Scientist: The target is a bacterial HPt domain-containing protein.
Target sequence: MDFKHLANELGVGEDIFIELVDSWINSTGEDIVTLESVRDASDINKAVDYAHKIKGASFQLGFNEIAEVAKSVEIRARSGSIEGLAAALGELRTKRVEIMEFRKNFPTHA
Starting binder, an antibody Fv with heavy (H:) and light (L:) chains, each numbered sequentially: VH: QVQLVQSGAEVKKPGASVKVSCRASGYNIADYATHWVRQAPGQGLEWMGWSIAKFGLRNYTQKFQGRVTLTTDTSINTAYMELSRLRPDDTAVYYCARGEGFLGPKPEILPWGQGTLVTVSS VL: QSVLTQPPSASGSPGQSVTISCTGTSNGIVKLDFVSWYQHHPGKAPKLMIYEVSYRQSGVPDRFSGSKSGNTASLTVSGLQAEDEADYYCNSLLNRKYWVFGGGTKLTVL

Predicted complex (target, then binder):
């Protein structure tokens, strides 16, 4: 994970990119909790909406692997299935922790 | 109801500047991208750029670098596009449009403003 | 010349189907996964019809559909009606930070 490269691709300074990463960490954490409440097809629209949100936010920051996991959930949910949601949530949690570790170890400039 | 209302038509001479306003209602303009798109007579839609005020984010096509300035006054929920050093081929209808929220859900409705005709007469 | 290529015109009779293509350059700098389609009647603001290839915007009839295959996105309008006569534009991301429109397709309902 190379935050300097991703910031340059987005066209922002590293300090602004880090603020966006912090916002993504918090927002995605909340969205994962919301998705954990989905238990069956009666909540399918919630799975669609929150997977779509994680996918969009992750893609904008260049977190492509995370965006692909969320995309797979969104696609299945739009077809009426929450199959694989629990496994996808586990993967999203793991990748979010990885982003948090890169963020914590990212040098701050004055 | 989500809505974008733009300022009225303008007539300018070559070399002048124009500033088009785009007032949002039904949402906080700072939280969403505001896109600027124009259509010259007989031409297609041309994307000029976008801005998100909350994060100070802006992008312009290379064509408009150095001539376009995108600003937002969040106290009156209004975005602005200023185009300087106008040429006759800048004559177009200029649209603002709400884009995707950066870390929020994509809007179900992407409203466009009604358009602002800017005429640059030689 | 746009990096998204559309035919300049298309036509069909009432009740028929028409497909409008949108082809990216072979170098892949345009991400077709984010293609949107806009309907533009003269004198009105453009209207979003389809986003992210195949998702219909709220209030858009299901006779409008989108797809992609390889480096080409497609808008299909079935059951043509007189009010479908308009200009249609595809739009997507260039280099993950710029938006670009195709040149537009004038759809005529015969």
């Amino acid at each position: 994970m190379d935050f300097k490269h991703l910031a340059n691709e987005l066209g922002v300074g590293e300090d602004i990119f880090i603020e966006l990463v912090d916002s993504w960490i918090n927002s995605t954490g909340e969205d994962i909790v919301t998705l954990e409440s989905v238990r069956d097809a009666s909540d399918i629209n919630k799975a669609v909406d929150y997977a779509h949100k994680i996918k969009g936010a992750s893609f904008q920051l260049g977190f492509n692997e995370i965006a692909e996991v969320a995309k797979s959930v969104e696609i299945r949910a739009r077809s009426g299935s929450i199959e694989g949601l629990a496994a996808a949530l586990g993967e999203l949690r793991t990748k979010r922790v990885e982003i948090m570790e890169f963020r914590k170890n990212f040098p701050t400039h004055a | 109801q989500v809505q974008l209302v733009q300022s009225g038509a303008e007539v300018k001479k070559p070399g002048a500047s124009v500033k088009v306003s785009c007032r949002a209602s039904g949402y906080n303009i700072a939280d969403y991208a505001t896109h600027w798109v124009r259509q010259a007579p007989g031409q297609g839609l041309e994307w000029m750029g976008w801005s998100i005020a909350k994060f100070g984010l802006r992008n312009y096509t290379q064509k408009f670098q150095g001539r376009v300035t995108l600003t937002t006054d969040t106290s009156i929920n209004t975005a602005y596009m200023e185009l300087s050093r106008l040429r006759p081929d800048d004559t177009a209808v200029y649209y603002c449009a709400r884009g995707e929220g950066f870390l929020g859900p994509k809007p179900e409705i992407l409203p466009w403003g009604q358009g602002t005709l800017v005429t640059v007469s030689s | 010349q746009s990096v998204l290529t559309q035919p300049p015109s298309a036509s069909g009779s009432p009740g028929q189907s028409v497909t409008i293509s949108c082809t990216g350059t072979s170098n892949g700098i345009v991400k077709l996964d984010f293609v949107s389609w806009y309907q533009h009647h003269p004198g009105k603001a453009p209207k979003l019809m389809i986003y992210e290839v195949s998702y219909r915007q709220s209030g858009v009839p299901d006779r409008f559909s989108g797809s992609k295959s390889g480096n080409t996105a497609s808008l299909t309008v079935s059951g043509l009606q007189a009010e479908d006569e308009a200009d249609y534009y595809c739009n997507s991301l260039l280099n993950r930070k710029y938006w670009v429109f195709g040149g537009g397709t004038k759809l005529t309902v015969l």
All structures here are computed, and every shift in binding is predicted rather than measured.

Scientist: The first design makes two replacements. H:G101→F is in CDR-H3, where the glycine only grazes target Q60. L:F34→Y is in CDR-L1, where the phenylalanine packs against target F59. Tighter or looser binding?

Colleague: Tighter, by prediction, so this design becomes the baseline. H:F101 now packs against target L20, while L:Y34 keeps the contact with target F59. Nearby, H:L57 gains target I16, and H:F102 trades target Q60 for W24. A likely reason is that a large aromatic side chain covers greasy target surface that glycine leaves bare, though the two replacements aren't separated.

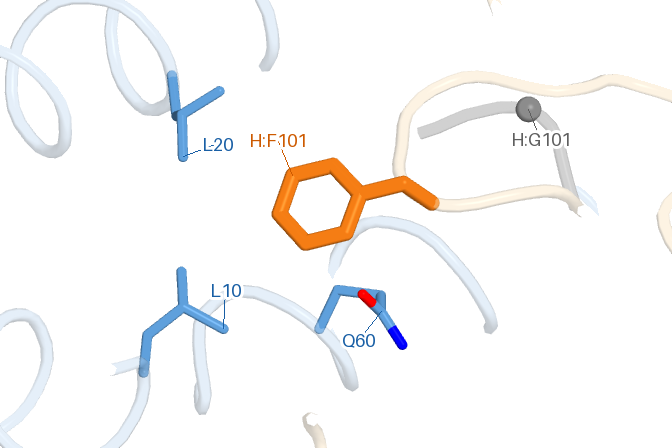
H:G101→F, with the old side chain gray, the new one orange and target residues L10, L20 and Q60 blue; the old binder is laid onto the new pose. Only one of the repeated predictions is pictured each time, with dashes for its possible hydrogen bonds; some don't hold up in repeat predictions, and the text doesn't count them.

Scientist: Next, H:P105→G in CDR-H3 and L:K97→R in CDR-L3. The proline sits loosely near target D49, H52 and K53, and the lysine packs along target L10. What's the binding verdict?

Colleague: Indifferent: no real change is predicted, and the baseline stays. H:G105 picks up a hydrogen bond from its own backbone to target H52, and L:R97 still lies along target L10. Lysine and arginine are both long and positively charged, which probably explains why that swap matters little here.

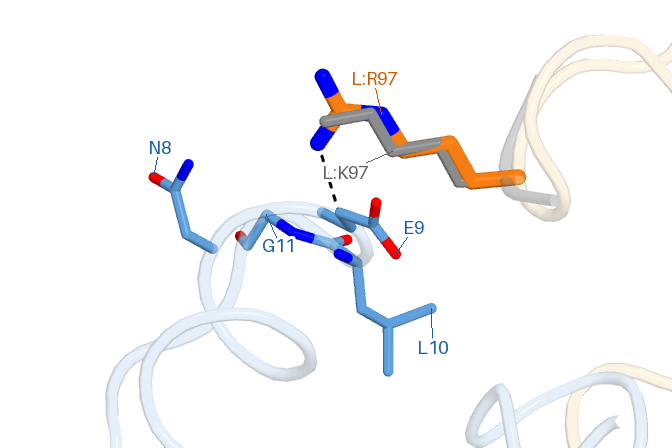
L:K97→R, drawn with target residues N8, E9, L10 and G11.

Scientist: Now three heavy-chain replacements: H:F55→Y in CDR-H2, plus H:F101→V and H:G104→Y in CDR-H3. Both phenylalanines pack on target L20, and the glycine comes near target K53 without really engaging it. Would it be possible for you to tell me how binding shifts, if at all?

Colleague: It shifts downward in the prediction, so the baseline is unchanged. The model finds no clear placement for this variant, so there are no new contacts to read. One plausible factor is that valine is much smaller than phenylalanine and covers less of target L20, but the tyrosines could matter as well.

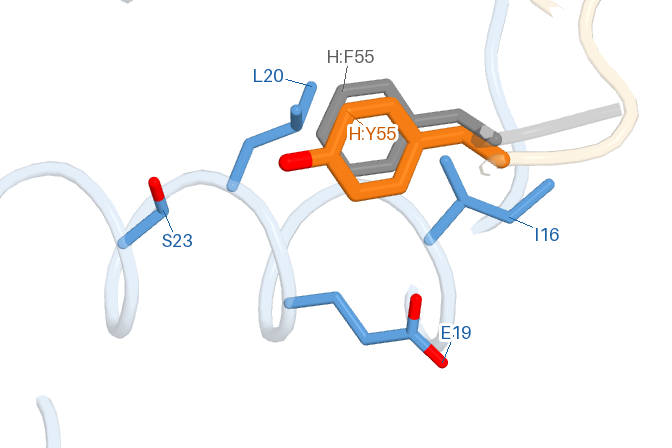
H:F55→Y, drawn with target residues I16, E19, L20 and S23.

Scientist: What happens to affinity for the target when H:N59→R, in CDR-H2, and L:N95→Q, in CDR-L3, are introduced together? The first asparagine brushes target L10, and the second brushes target E9.

Colleague: Predicted affinity holds steady, and the baseline stays. The side chain of H:R59 reaches the backbone of target L10 and G11 with hydrogen bonds, while L:Q95 has no lasting contact. Perhaps the new polar bonds merely replace bonds to water, which would leave little net gain.

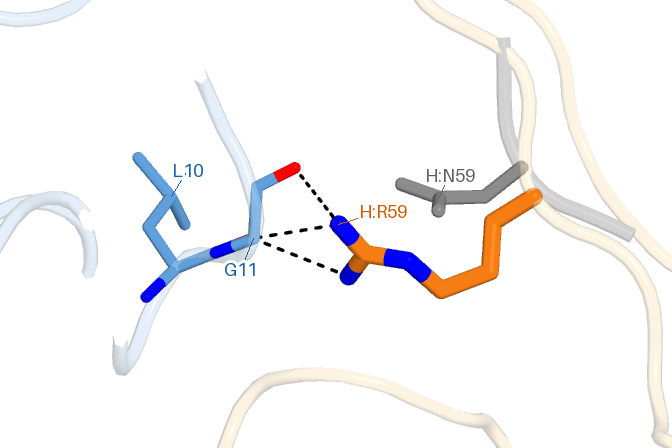
H:N59→R, drawn with target residues L10 and G11.

Scientist: The next design combines H:L57→I in CDR-H2, H:F102→M in CDR-H3 and another try at L:K97→R. The leucine packs on target V12 and I16. The phenylalanine covers target L20, S23, W24, A57 and L61, and the lysine lies on target L10. I'd welcome your opinion on whether this pushes affinity up or down.

Colleague: Up, according to the prediction, and this becomes the baseline. H:I57 adds target L20 to its contacts. H:M102 settles on target A57, Q60 and L61, giving up L20, S23 and W24. L:R97 extends to target G11, and the backbone of the neighboring L:R96 now hydrogen-bonds to target Q60. L:K97→R made no difference in its earlier pairing, so it probably isn't the whole story. The two heavy-chain swaps keep greasy side chains on greasy surface, but their shares can't be told apart.

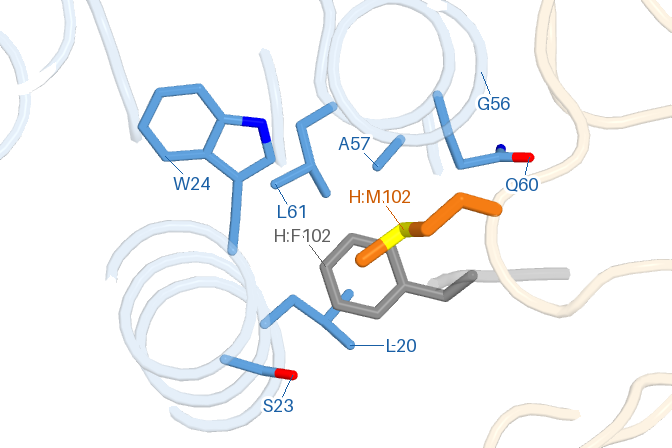
H:F102→M, drawn with target residues L20, S23, W24, G56, A57, Q60 and L61.

Scientist: From there, H:M102→R and H:L103→E in CDR-H3 come with L:R96→M in CDR-L3. The old methionine packs on target A57, Q60 and L61, and H:L103 has no steady contact. L:R96 forms a salt bridge with target E9, packs on F59 and hydrogen-bonds through its backbone to Q60. In which direction does this push binding?

Colleague: Downward, and by a large predicted margin, so the baseline holds. The model can't place this variant clearly. A reasonable inference is that methionine can't replace arginine's charge opposite target E9, while the new arginine puts charge among target residues that had a greasy partner. Nothing here isolates either effect, or that of H:L103→E.

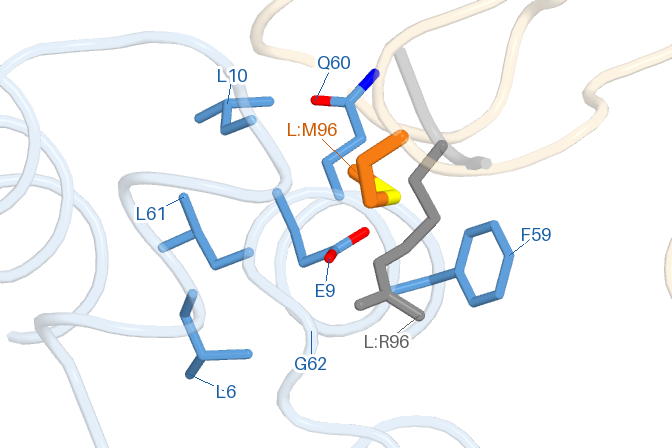
L:R96→M, drawn with target residues L6, E9, L10, F59, Q60, L61 and G62.

Scientist: H:L103→E returns, now beside H:P105→G and H:P107→F, all in CDR-H3. None of the three old residues has a steady target contact in the current baseline. Tighter or looser binding?

Colleague: Tighter is the prediction, and the baseline moves to this design. H:F107 packs on target G56, F59 and Q60. H:E103 and H:G105 make only light contact, the former near target S23 and K53, the latter along H52, K53, G56 and A57. In the light chain, L:Y55 takes over a hydrogen bond to target R78 from L:Y51, and L:L93 slips off target F59. The new aromatic surface at H:107 is the likeliest contributor, though the three changes arrive together.

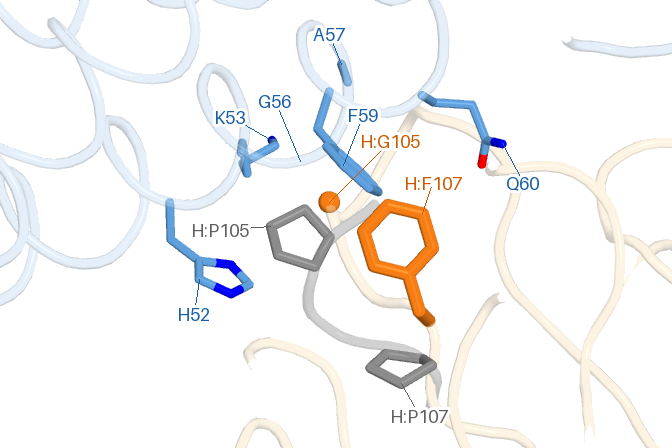
H:P105→G and H:P107→F, drawn with target residues H52, K53, G56, A57, F59 and Q60; the old binder is laid onto the new pose.

Scientist: Then H:E100→D and H:K106→N in CDR-H3, with L:D33→E in CDR-L1. H:E100 touches nothing steadily, H:K106 skims target H52, and L:D33 has a salt bridge with target K71. What's the binding verdict?

Colleague: Favorable: stronger binding is predicted, and this is the new baseline. The side chain of H:N106 hydrogen-bonds to target Q60 and to the backbone of G56. H:D100 still touches nothing, and L:E33 is only loosely near target K71. Elsewhere, H:E103 now pairs with target K53, and H:E108 hydrogen-bonds to target H52. The likely gain is a compact polar side chain that suits this polar patch, plus opposite charges meeting at K53, but the credit stays shared.

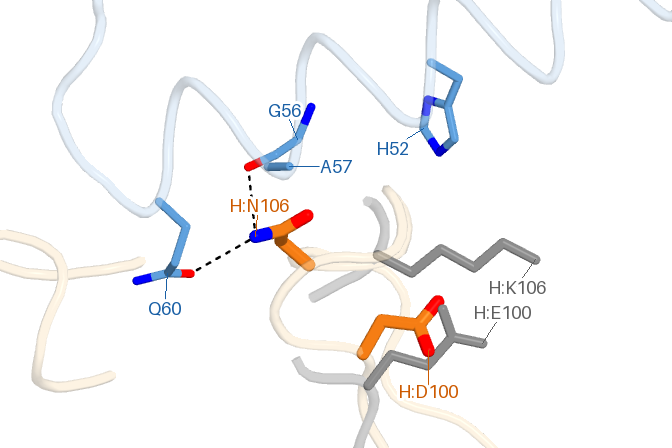
H:K106→N and H:E100→D, drawn with target residues H52, G56, A57 and Q60.

Scientist: Now H:F101→E and H:E103→R in CDR-H3, with L:N95→F in CDR-L3. H:F101 packs on target L20 and Q60, H:E103 holds its salt bridge with target K53, and L:N95 grazes target E9. Would it be possible for you to tell me how binding shifts, if at all?

Colleague: It shifts far downward in the prediction, and the baseline stays. H:E101 has no steady contact. H:R103 finds a different partner, a salt bridge with target E30, and packs on S27. L:F95 still only grazes target E9. H:F55 also leaves target E19, and H:I57 leaves I16. Charged glutamate probably suits the greasy spot at target L20 poorly, and the new salt bridge evidently doesn't compensate.

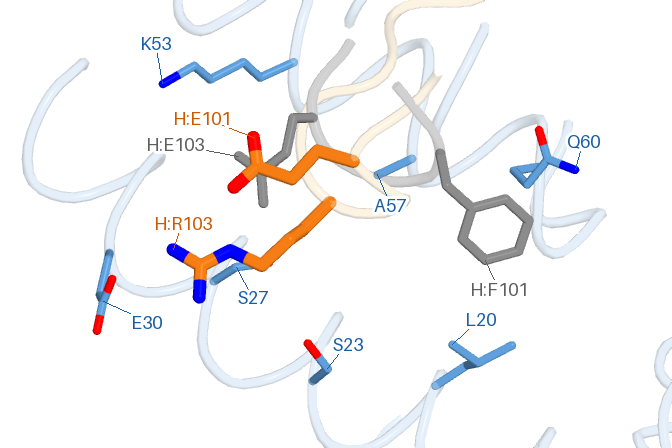
H:E103→R and H:F101→E, drawn with target residues L20, S23, S27, E30, K53, A57 and Q60.

Scientist: What happens to affinity when H:E103→Y, L:Y55→R in CDR-L2 and L:R96→P are introduced? H:E103 pairs with target K53, and L:Y55 packs on target R78. L:R96 has a salt bridge with target E9, side-chain hydrogen bonds to the backbone of L6 and Q60, packing on F59 and G62, and its own backbone bond to Q60.

Colleague: Predicted affinity falls a long way, so the baseline remains. H:Y103 packs on target K53 without the charge pairing. L:R55 gains a salt bridge with target E74 and a hydrogen bond to H52, but sits close to R78, which is also positive. L:P96 keeps only the backbone bond to target Q60 and some packing there. Losing arginine's charge and reach at L:96 is the likeliest cost, though it isn't isolated.

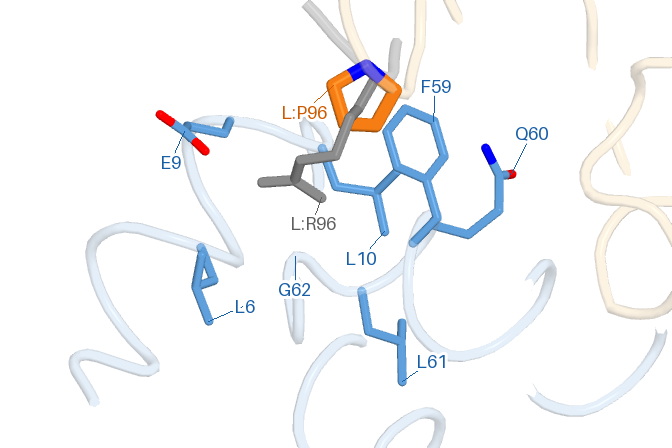
L:R96→P, drawn with target residues L6, E9, L10, F59, Q60, L61 and G62.

Scientist: I'd welcome your opinion on H:F55→L in CDR-H2 with H:F101→M and H:E108→A in CDR-H3. H:F55 packs on target E19 and L20, H:F101 on L20 and Q60, and H:E108 hydrogen-bonds to H52. Up or down?

Colleague: Down, with a large predicted loss, and the baseline is kept. The model offers no clear placement. Two aromatic rings near target L20 are gone, and alanine can't make the hydrogen bond to target H52; any of these could contribute.

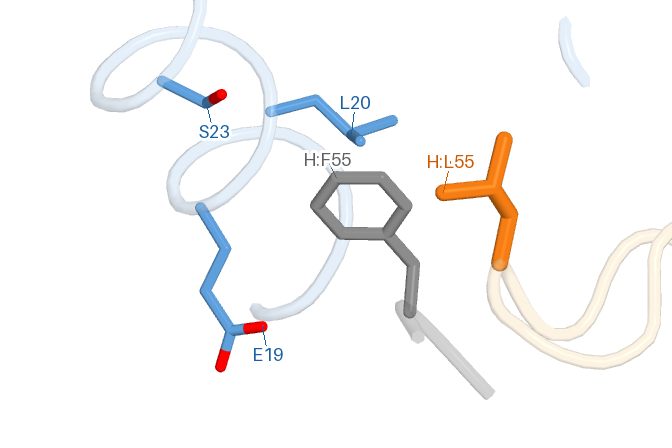
H:F55→L, drawn with target residues E19, L20 and S23.

Scientist: Next come H:L110→D in CDR-H3, L:K31→N in CDR-L1 and L:N95→G in CDR-L3. The first two old residues have no steady contact, and L:N95 only grazes target E9. In which direction does this push binding?

Colleague: Upward, by prediction, and this design becomes the baseline. H:D110 still touches nothing, while L:N31 and L:G95 come only loosely near target F59. H:M102 regains target Q60, and H:F107 regains G56 and Q60, but H:E103 loses its salt bridge with K53 and H:N106 lets go of G56. The contacts don't clearly explain the gain.

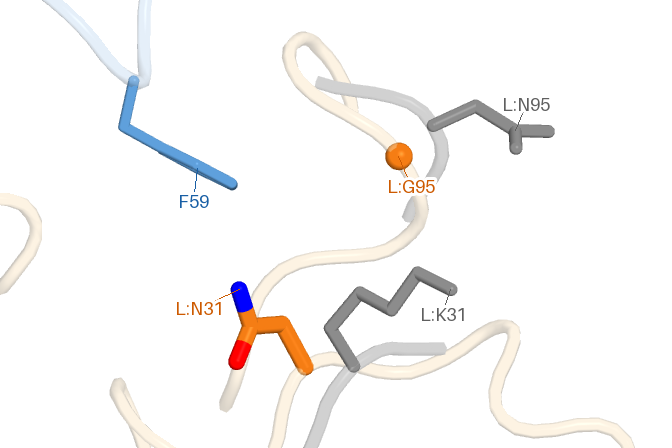
L:N95→G and L:K31→N, drawn with target residue F59.

Scientist: Now three light-chain replacements: L:E52→Q in CDR-L2, with L:G95→V and L:R96→P in CDR-L3. L:E52 has a salt bridge with target K55 and a hydrogen bond to H52, despite sitting near the like-charged E74. L:G95 brushes target F59, and L:R96 still pairs with E9 and bonds to the backbone of L6 and Q60. Tighter or looser binding?

Colleague: Looser, by a wide predicted margin, so the baseline stands. No clear placement emerges. The design removes charged partners for both target K55 and E9, a plausible reason for the drop, but valine's added bulk may matter too.

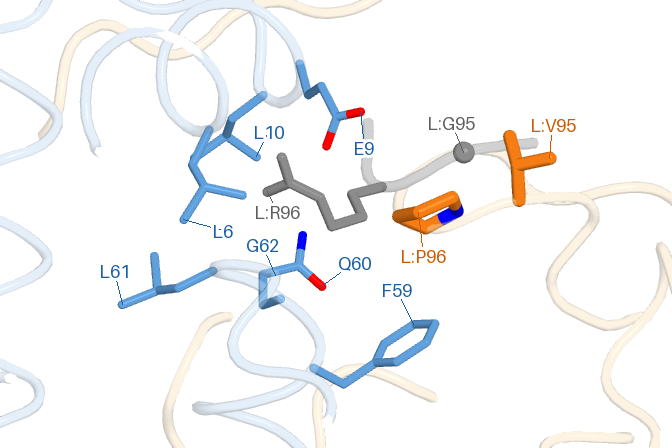
L:R96→P and L:G95→V, drawn with target residues L6, E9, L10, F59, Q60, L61 and G62.

Scientist: What's the binding verdict on H:I57→K in CDR-H2, L:Y34→R in CDR-L1 and L:L93→Y in CDR-L3? The isoleucine packs on target V12 and I16, and both light-chain residues pack on target F59.

Colleague: Unfavorable: much weaker binding is predicted, and the baseline is unchanged. Again the model gives no clear placement. The likely problem is positive charge where the target offers greasy V12, I16 and F59; the role of L:Y93 can't be separated.

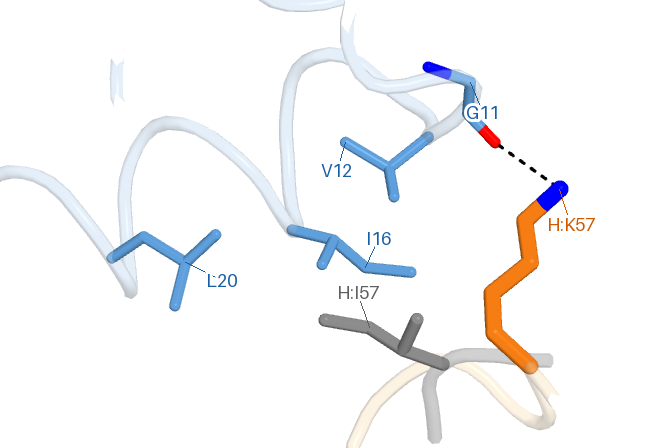
H:I57→K, drawn with target residues G11, V12, I16 and L20.

Scientist: Then H:N28→T in CDR-H1, H:E103→L in CDR-H3 and L:E33→D in CDR-L1. H:N28 touches nothing, H:E103 now just grazes target K53, and L:E33 pairs with K71. Would it be possible for you to tell me how binding shifts, if at all?

Colleague: It doesn't shift noticeably in the prediction, so the baseline stays. H:T28 remains free of the target, H:L103 grazes K53 as before, and L:D33 keeps the salt bridge with K71. Aspartate and glutamate carry the same charge, which probably makes them interchangeable there.

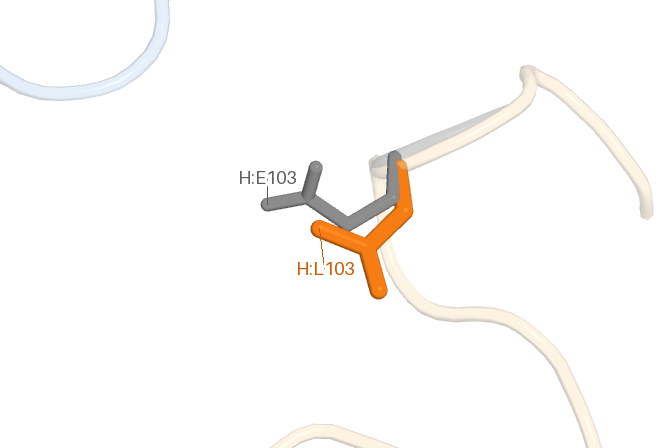
H:E103→L, where no target residue is close enough to be drawn.

Scientist: Which design finishes as the best?

Colleague: The one that introduced H:L110→D, L:K31→N and L:N95→G on top of the earlier gains. It is predicted to bind far better than the start, with a confidently modelled interface.
Final binder: VH: QVQLVQSGAEVKKPGASVKVSCRASGYNIADYATHWVRQAPGQGLEWMGWSIAKFGIRNYTQKFQGRVTLTTDTSINTAYMELSRLRPDDTAVYYCARGDFMEGGNFEIDPWGQGTLVTVSS VL: QSVLTQPPSASGSPGQSVTISCTGTSNGIVNLEYVSWYQHHPGKAPKLMIYEVSYRQSGVPDRFSGSKSGNTASLTVSGLQAEDEADYYCNSLLGRRYWVFGGGTKLTVL

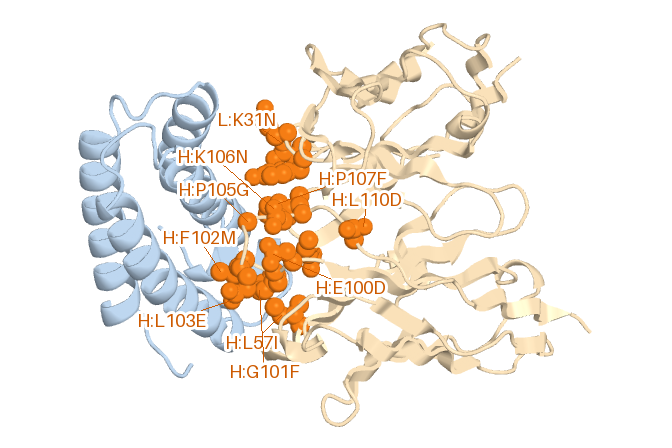
The whole final complex, with the target pale blue, the binder pale orange and the side chains that differ from the start as orange spheres.

Scientist: So what does this target want from a binder?

Colleague: The predictions favor a greasy heavy-chain patch flanked by well-placed light-chain charges. Keep phenylalanine at H:55 and H:101, over target L20; every design that replaced either one lost ground, though always alongside other changes. H:57 suits leucine or isoleucine against target V12 and I16, H:102 suits phenylalanine or methionine near A57 and L61, and H:107 favors phenylalanine beside G56, F59 and Q60.

On the light chain, arginine at L:96 is the most consistent lesson: it answers target E9 and reaches the backbone of L6 and Q60, and methionine or proline there always came with a large predicted loss. Glutamate at L:52 faces target K55, an acid of either length at L:33 faces K71, and an aromatic residue at L:34 covers F59. L:55 favors tyrosine by R78, and L:97 accepts lysine or arginine along L10.

Avoid charge at H:57, H:101 and H:102, and avoid removing the charges at L:52 and L:96. H:103 is more forgiving, since leucine and glutamate look equivalent in the final setting. Because replacements came in groups, treat each of these as a strong hint rather than an isolated effect.